Side-chain swaps in an antibody Fv against a Maricaulis STAS/SEC14 domain-containing protein

The target is a STAS/SEC14 domain-containing protein from Maricaulis, or possibly one domain of it: MPVILEAGSPASLLLVRFSGTLAPDGAAEDLARISEESAGYSALLADWREAEIALSTIEFMSLTDDWFRMPAARLKAAHIFHAERHKDQAMLFQTKGFLVGGQFRVFSEYGEARSWLDAWTGPRA

The starting binder is an antibody Fv: VH: EVQLVESGGGLIQPGGSLRLSCAASGFTFSEYAMSWVRQAPGKGLEWVSVINTEGEIYYADSVKGRFTISRDNSKNTLYLQMSSLRAEDTAVYYCARVNSNGADYWGQGTMVTVSS VL: DIQMTQSPFTLSASVGDRVTITCRASQSIIVLLNWYQQKPGKAPKLLIYAIDKLQSGVPSRFSGSESGTDFTLTISSLQPEDFATYYCQQLNIDLTTFGQGTKVEIK

Folding the sequences together gives this model.
Amino acid sequence: MPVILEAGSPASLLLVRFSGTLAPDGAAEDLARISEESAGYSALLADWREAEIALSTIEFMSLTDDWFRMPAARLKAAHIFHAERHKDQAMLFQTKGFLVGGQFRVFSEYGEARSWLDAWTGPRA
Amino acid sequence: EVQLVESGGGLIQPGGSLRLSCAASGFTFSEYAMSWVRQAPGKGLEWVSVINTEGEIYYADSVKGRFTISRDNSKNTLYLQMSSLRAEDTAVYYCARVNSNGADYWGQGTMVTVSS
Amino acid sequence: DIQMTQSPFTLSASVGDRVTITCRASQSIIVLLNWYQQKPGKAPKLLIYAIDKLQSGVPSRFSGSESGTDFTLTISSLQPEDFATYYCQQLNIDLTTFGQGTKVEIK
Repeated sequence: MPVILEAGSPASLLLVRFSGTLAPDGAAEDLARISEESAGYSALLADWREAEIALSTIEFMSLTDDWFRMPAARLKAAHIFHAERHKDQAMLFQTKGFLVGGQFRVFSEYGEARSWLDAWTGPRA
Repeated sequence: EVQLVESGGGLIQPGGSLRLSCAASGFTFSEYAMSWVRQAPGKGLEWVSVINTEGEIYYADSVKGRFTISRDNSKNTLYLQMSSLRAEDTAVYYCARVNSNGADYWGQGTMVTVSS
Repeated sequence: DIQMTQSPFTLSASVGDRVTITCRASQSIIVLLNWYQQKPGKAPKLLIYAIDKLQSGVPSRFSGSESGTDFTLTISSLQPEDFATYYCQQLNIDLTTFGQGTKVEIK
């Protein structure tokens, strides 16, 4: 499976890297695995940039709905999508997350995602 | 049962200000995004603004800078403060509850008429 | 920004007819697309969300589909209560737009 999970710096950060093909039959199991492994972490950084997302629009929307129902979606999370290859998926993911109201952001650059995760934002301003 | 009741509409002169309210009941208000959608007489639906559970906001370009959406979760109420009103703002204004997929419940609307 | 163009603007049909309404996006971009029904003097009602998913309580004669930039609402066998105006909605965090509406009238 093309998902790599590891503890980051600080160790309370879970790093997720997608490096292969996300297909309809395996994608839900990958997300469930990530959510299960996220127990004991306080933040998540998911890097999708190397992923080939082999999902239709309907399939991707269903997957994002499943994600936002999982416990992992309650973590402070940065999701990094490829600016060109994943433009539509990033927008759909961002829209769904906005409507749910999680502590997350979508980025196309690792440094921006990391800066956002590291920053204390305090009470919502 | 989910209920959304808009109020505060009326007749106002161009350049005037008006504040709309939407009283919500039958659901946990703080868990949903909320939106205003308007409909000019005999015309289609036009989205106005949305505010999520975290207080993040988007506006339609036609109202940006003139309208302010806000919510008070302790009163289960959504607001729309309208200023610098124009004739083209004349419409029925609907309050809508928004889930992760769309506006699943709507109020009955309140009429705003901007006329000399 | 993305404009949603509905066709036809008005459709005359009889009870039992198969009715198709199309909403076309101005750009080839995949977005969250919904369908709403509105009867005169009433607020809109969500019928279809996420292109092809039925909202709870909506009869199975309603369906949604997509092909390229075209999104289609189909009523397989029109019923008396289905005479209404139908709107598509593109839902996008930066901009949400409705189509201009399609009125389905009794012939």

Binder residues are marked HC for the heavy chain or LC for the light chain, and unmarked residues belong to the target. Numbering is sequential along each chain. All structures and outcomes here are computed predictions, untested by experiment.

The site is mostly helical. The heavy chain gathers around F98 and L99 and makes polar contacts with K96 and R105. The light chain covers T57, I58 and M61 on one helix and the stretch from M91 to L99 on another. Each round alters the baseline, the best design so far, which at first is the starting Fv.

Round 1 tries HC V98I. If this swap were made, binding would probably be compromised. Isoleucine rests against L99 as valine does, but LC I51 loses contact with I58 and LC I93 loses its backbone hydrogen bond to T95. The extra carbon may nudge the whole Fv out of position.

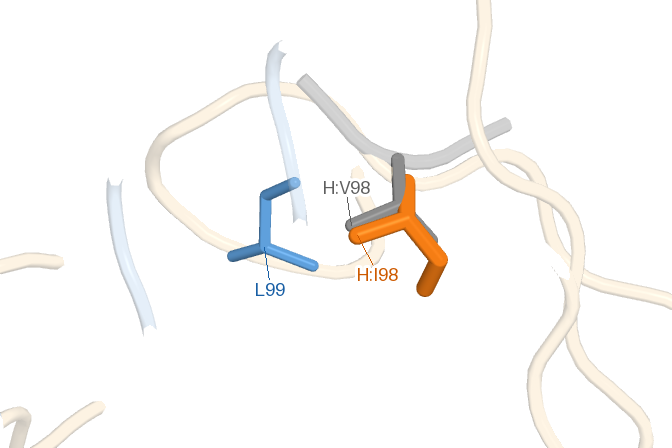
HC V98I beside L99, with the old side chain in gray, the new one in orange and target residues in blue. The close-ups each come from a single predicted structure, whose polar contacts are dashed; the discussion ignores those that don't recur across predictions.

In round 2, the predicted affinity conferred by LC I30T roughly equals that of the baseline. Threonine keeps the contact with T57 and adds one with D88, including a backbone hydrogen bond. That gain may only offset the loss of hydrophobic surface, and isoleucine stays.

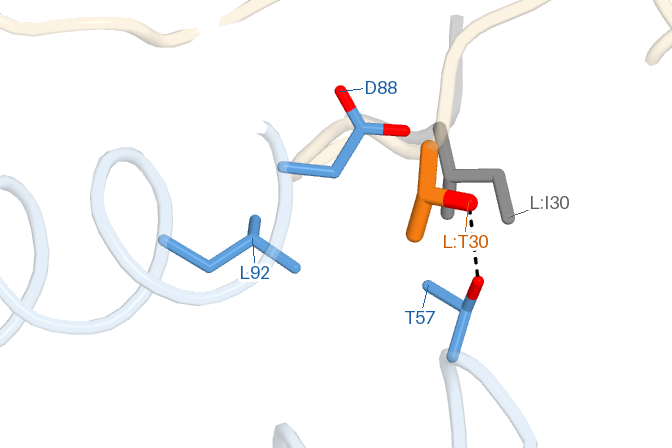
LC I30T with T57, D88 and L92.

Round 3 combines HC N52I, HC E56W, LC V31W and LC N92H. Carrying these, the binder is expected to attach far less firmly. In the baseline, HC N52 hydrogen bonds to the backbone of F98, HC E56 forms a salt bridge with R105, LC V31 grazes L92 and LC N92 lies against M91. The variant cannot be placed reliably, so its contacts are unknown. Removing the two polar anchors is a plausible cause, though the swaps are not separated here.

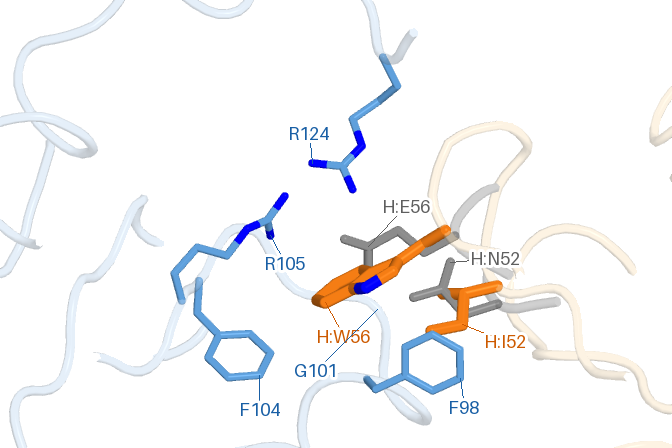
HC E56W and HC N52I overlaid on the baseline pose, near F98, G101 and R105.

Round 4 makes LC L91V. After this swap, the modelled binder holds on more tightly than the baseline does. Leucine presses against L99, whereas the shorter valine only brushes T95 and L99. Less contact does not itself explain the gain, but a smaller residue may let its neighbors settle better. This design becomes the baseline.

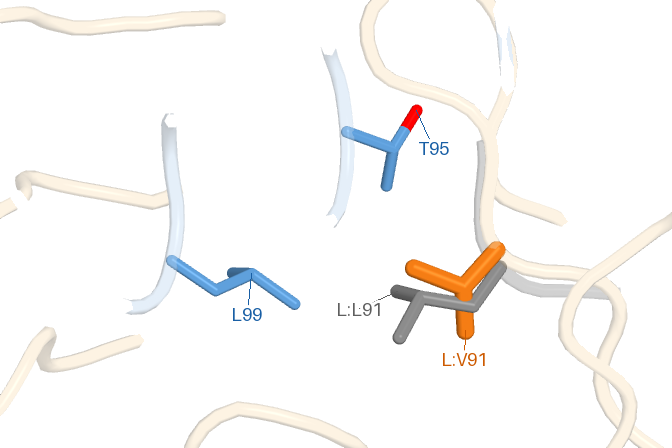
LC L91V with T95 and L99.

In round 5, LC I51T is likely a setback. Isoleucine spans T57, I58 and M61, while threonine scarcely reaches M61. LC L32 gains contact with K96, but HC V98 leaves L99, and the hydrogen bonds from HC N101 to K96 and LC I30 to D88 disappear. The patch seems to need a larger nonpolar partner, so the swap is dropped.

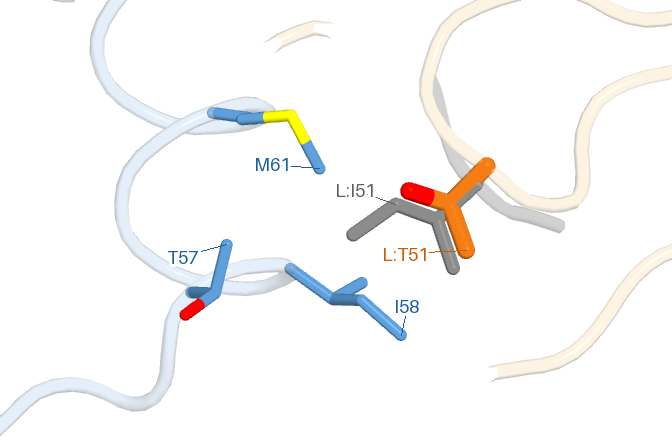
LC I51T with T57, I58 and M61.

Round 6 brings HC E54G, HC S100K, LC I30V and LC D94N. Swapped into the baseline, they impair predicted binding. The lysine reaches the oppositely charged D65 and makes a backbone hydrogen bond to K96. However, glycine gives up G101, and valine keeps only T57 where LC I30 in the current baseline also meets D88 and Q89. LC position 94 skims M91 either way. The losses may outweigh the gain, and none of the swaps is kept.

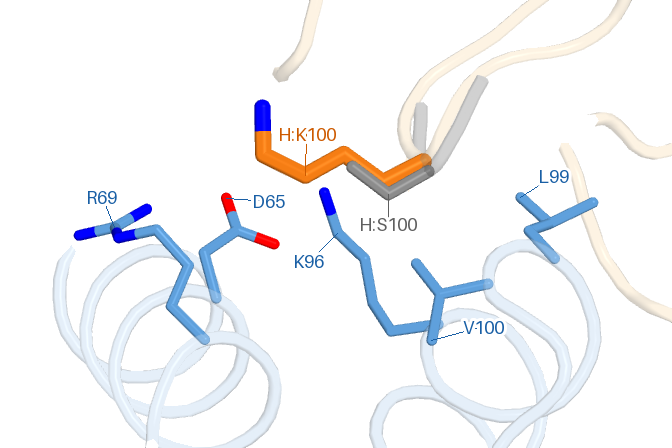
HC S100K with D65, R69, K96, L99 and V100.

Round 7 tries HC T53A. If it were made, binding would probably suffer. Threonine lightly touches V100 and G101, alanine makes no lasting contact, and the backbone hydrogen bond from LC I30 to D88 is lost. Threonine, which stays, may help shape the loop that carries HC N52.

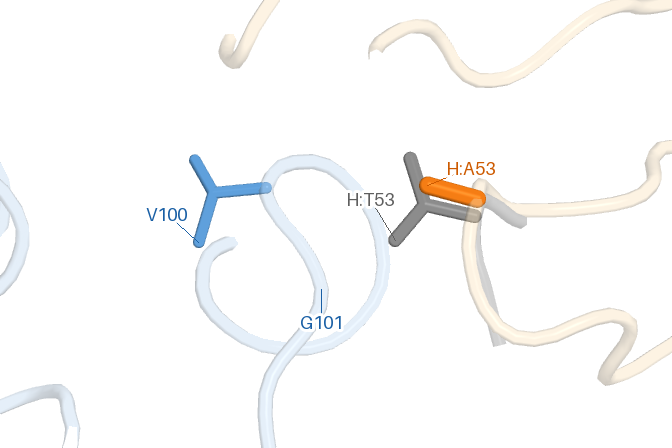
HC T53A with V100 and G101.

In round 8, the computed affinity conferred by HC N101Y trails that of the baseline. Asparagine hydrogen bonds to K96, while tyrosine merely grazes L99. HC S100 picks up a bond to K96, but HC V98 loses L99 and LC I30 loses its bond to D88. The ring probably fits poorly where a compact amide sits, and asparagine is retained.

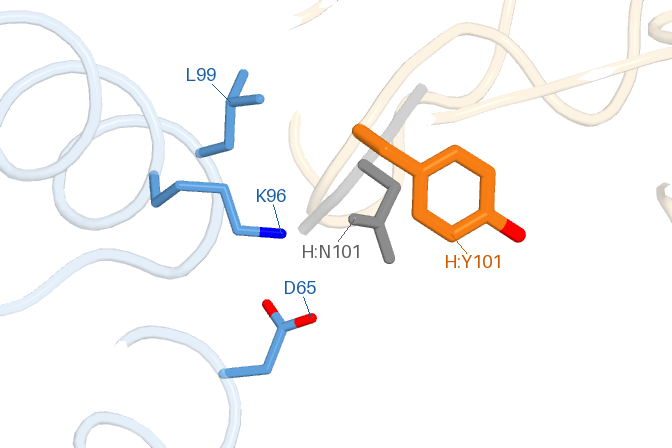
HC N101Y with D65, K96 and L99.

Round 9 combines HC N52F, HC V98F, LC L32A and LC D52E. Carrying them, the binder is predicted to attach much less firmly. The original residues respectively bond to F98, lean on L99, skim the surface around M61 and K96, and touch I58. No dependable arrangement emerges for the variant, which is discarded. Two new rings may crowd F98 and L99, but no single swap can be blamed.

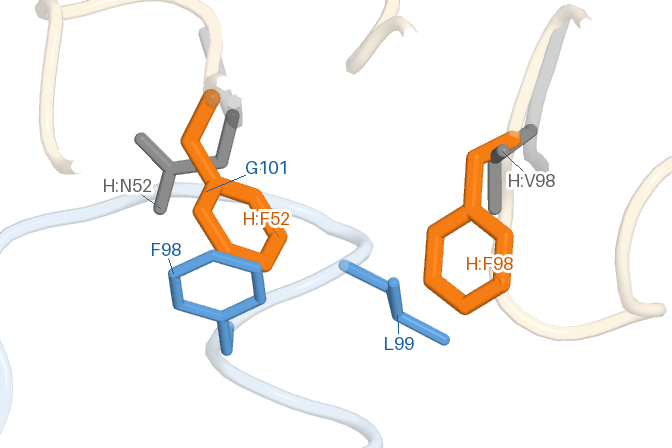
HC N52F and HC V98F overlaid on the baseline pose, with F98, L99 and G101.

Round 10 makes HC N52D alone. After it, the binder is expected to hold on far more loosely than the baseline does. The new contacts cannot be determined, but chemistry suggests a reason. Asparagine can donate a hydrogen bond to the backbone carbonyl of F98, whereas aspartate, nearly identical in shape, would face that oxygen with a negative charge and no donor. Asparagine stays.

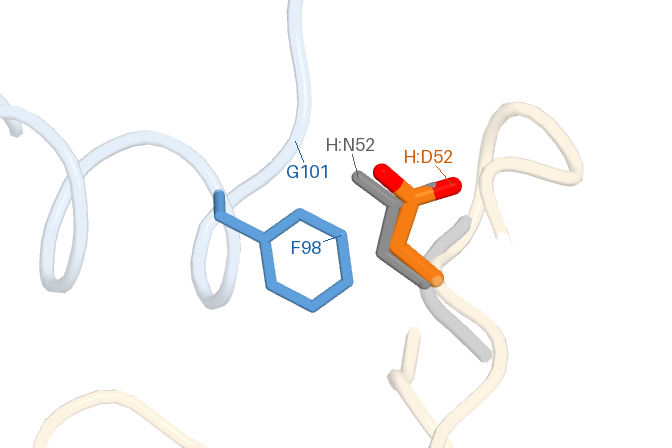
HC N52D overlaid on the baseline pose, with F98 and G101.

In round 11, HC N101L is likely a severe setback. The modelled complex is too uncertain to read, but leucine has no side-chain oxygen to accept the hydrogen bond from K96. Together with the tyrosine result, this suggests that the position needs both small size and polarity. The baseline stands.

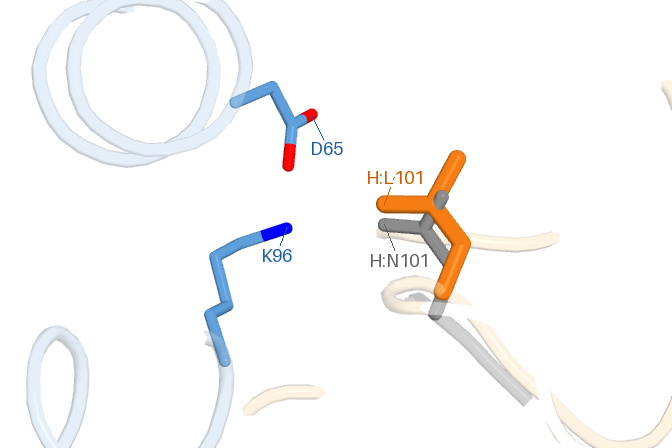
HC N101L with D65 and K96.

Round 12 brings HC N52F, HC E56I, HC Y58F and LC V91F. Swapped into the baseline, they greatly impair predicted binding. All three original heavy-chain residues lie against F98, and LC V91 sits near T95 and L99. The variant has no trustworthy placement and is set aside. Every design that replaces HC N52 fares this badly, so that loss may suffice, leaving the other swaps' effects unknown.

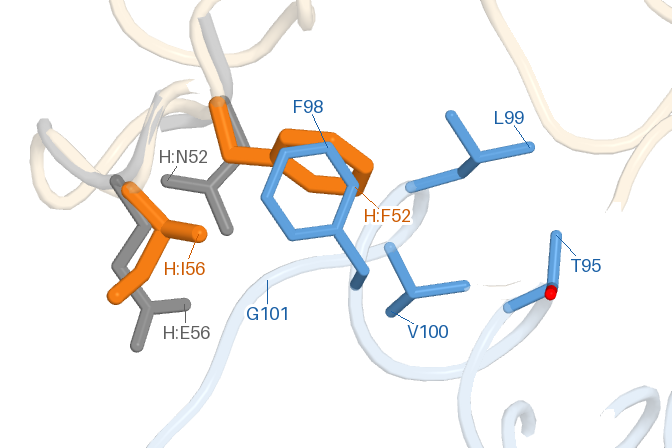
HC N52F and HC E56I overlaid on the baseline pose, near T95, F98 and L99.

Round 13 tries HC N99T, HC S100I, LC I51L and LC N92T. If these were made, binding would probably be weakened. The threonines preserve a glancing contact with L99 and a fuller one with M91, and the new isoleucine meets K96 and V100. Leucine, however, keeps M61 while losing T57 and I58. HC V98 also leaves L99, LC A50 leaves M61, and HC N101 no longer bonds to K96. The added packing apparently cannot repay these losses, and the baseline is unchanged.

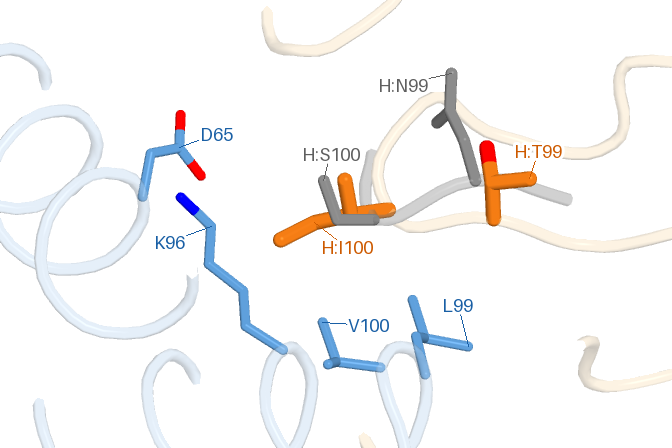
HC S100I and HC N99T with D65, K96, L99 and V100.

In round 14, the predicted affinity conferred by LC N92K exceeds that of the baseline. Both residues lie against M91, though the long aliphatic stem of lysine may suit methionine better. The new contacts arise on the other chain: HC A33 meets L99, HC E54 hydrogen bonds to the backbone of G102, and HC S100 bonds to D65. This suggests a small reseating of the Fv. The swap joins LC L91V in the baseline.

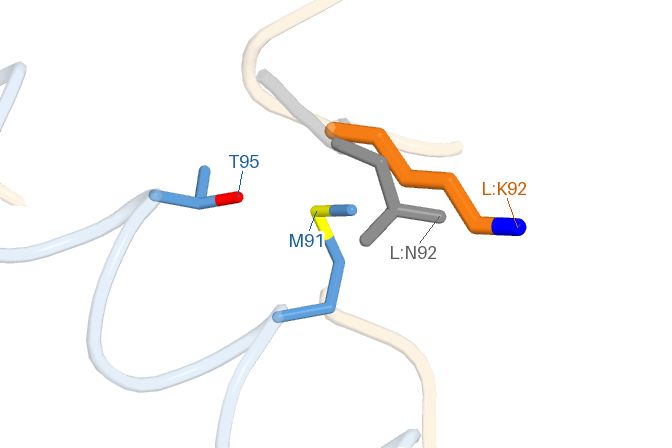
LC N92K with M91 and T95.

Round 15 combines HC A103S, LC I30F, LC V31I and LC Y49E. Carrying these, the binder is expected to attach more firmly. Phenylalanine loses the backbone hydrogen bond to D88 but still touches T57, D88 and Q89, and it adds S56, F60 and L92. Nearby, LC I29 gains D88 and LC L32 gains L92. LC position 31 still only brushes T57 and M61, and the other two positions make no steady contact before or after. The ring is the likeliest contributor, although no variant isolates it, and all four swaps are kept.

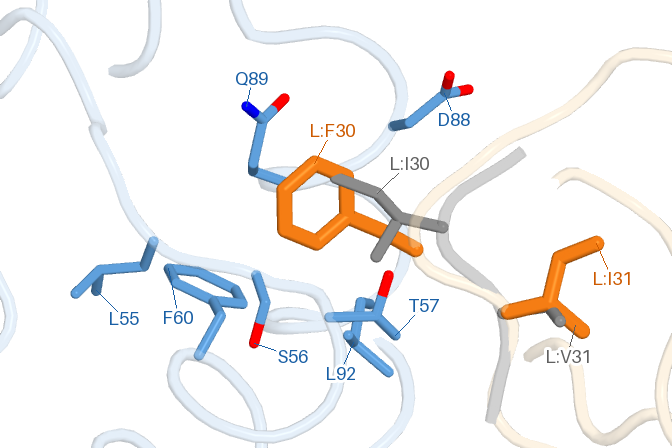
LC I30F and LC V31I with S56, T57, F60, D88, Q89 and L92.

The best design carries HC A103S, LC I30F, LC V31I, LC Y49E, LC L91V and LC N92K. Its interface is confidently modelled, and it is predicted to bind far better than the starting Fv. Its sequence is: VH: EVQLVESGGGLIQPGGSLRLSCAASGFTFSEYAMSWVRQAPGKGLEWVSVINTEGEIYYADSVKGRFTISRDNSKNTLYLQMSSLRAEDTAVYYCARVNSNGSDYWGQGTMVTVSS VL: DIQMTQSPFTLSASVGDRVTITCRASQSIFILLNWYQQKPGKAPKLLIEAIDKLQSGVPSRFSGSESGTDFTLTISSLQPEDFATYYCQQVKIDLTTFGQGTKVEIK

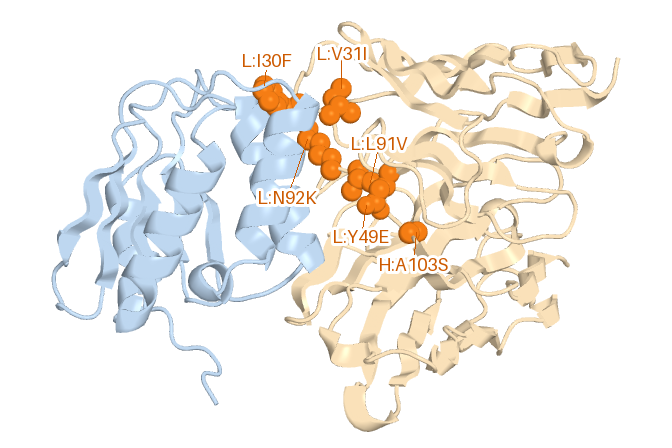
The final complex, with the target in pale blue, the binder in pale orange and side chains that differ from the start as orange spheres.

Against this target, the predictions favor compact polar anchors amid hydrophobic packing. On the heavy chain, that means HC N52 for the backbone of F98 and HC N101 for K96, with HC T53 beside the first anchor and valine at HC position 98 against L99. HC V50, HC E56, HC Y58 and LC I93 surround F98, and HC E56 also pairs with R105.

On the light chain, the predictions favor isoleucine at LC position 51 across T57, I58 and M61, a small valine at LC position 91, and lysine at LC position 92 beside M91. An aromatic ring at LC position 30, reaching F60 and L92, probably helps too. They disfavor replacing either anchoring asparagine, adding bulk beside L99, and trimming side chains that cover the T57 patch.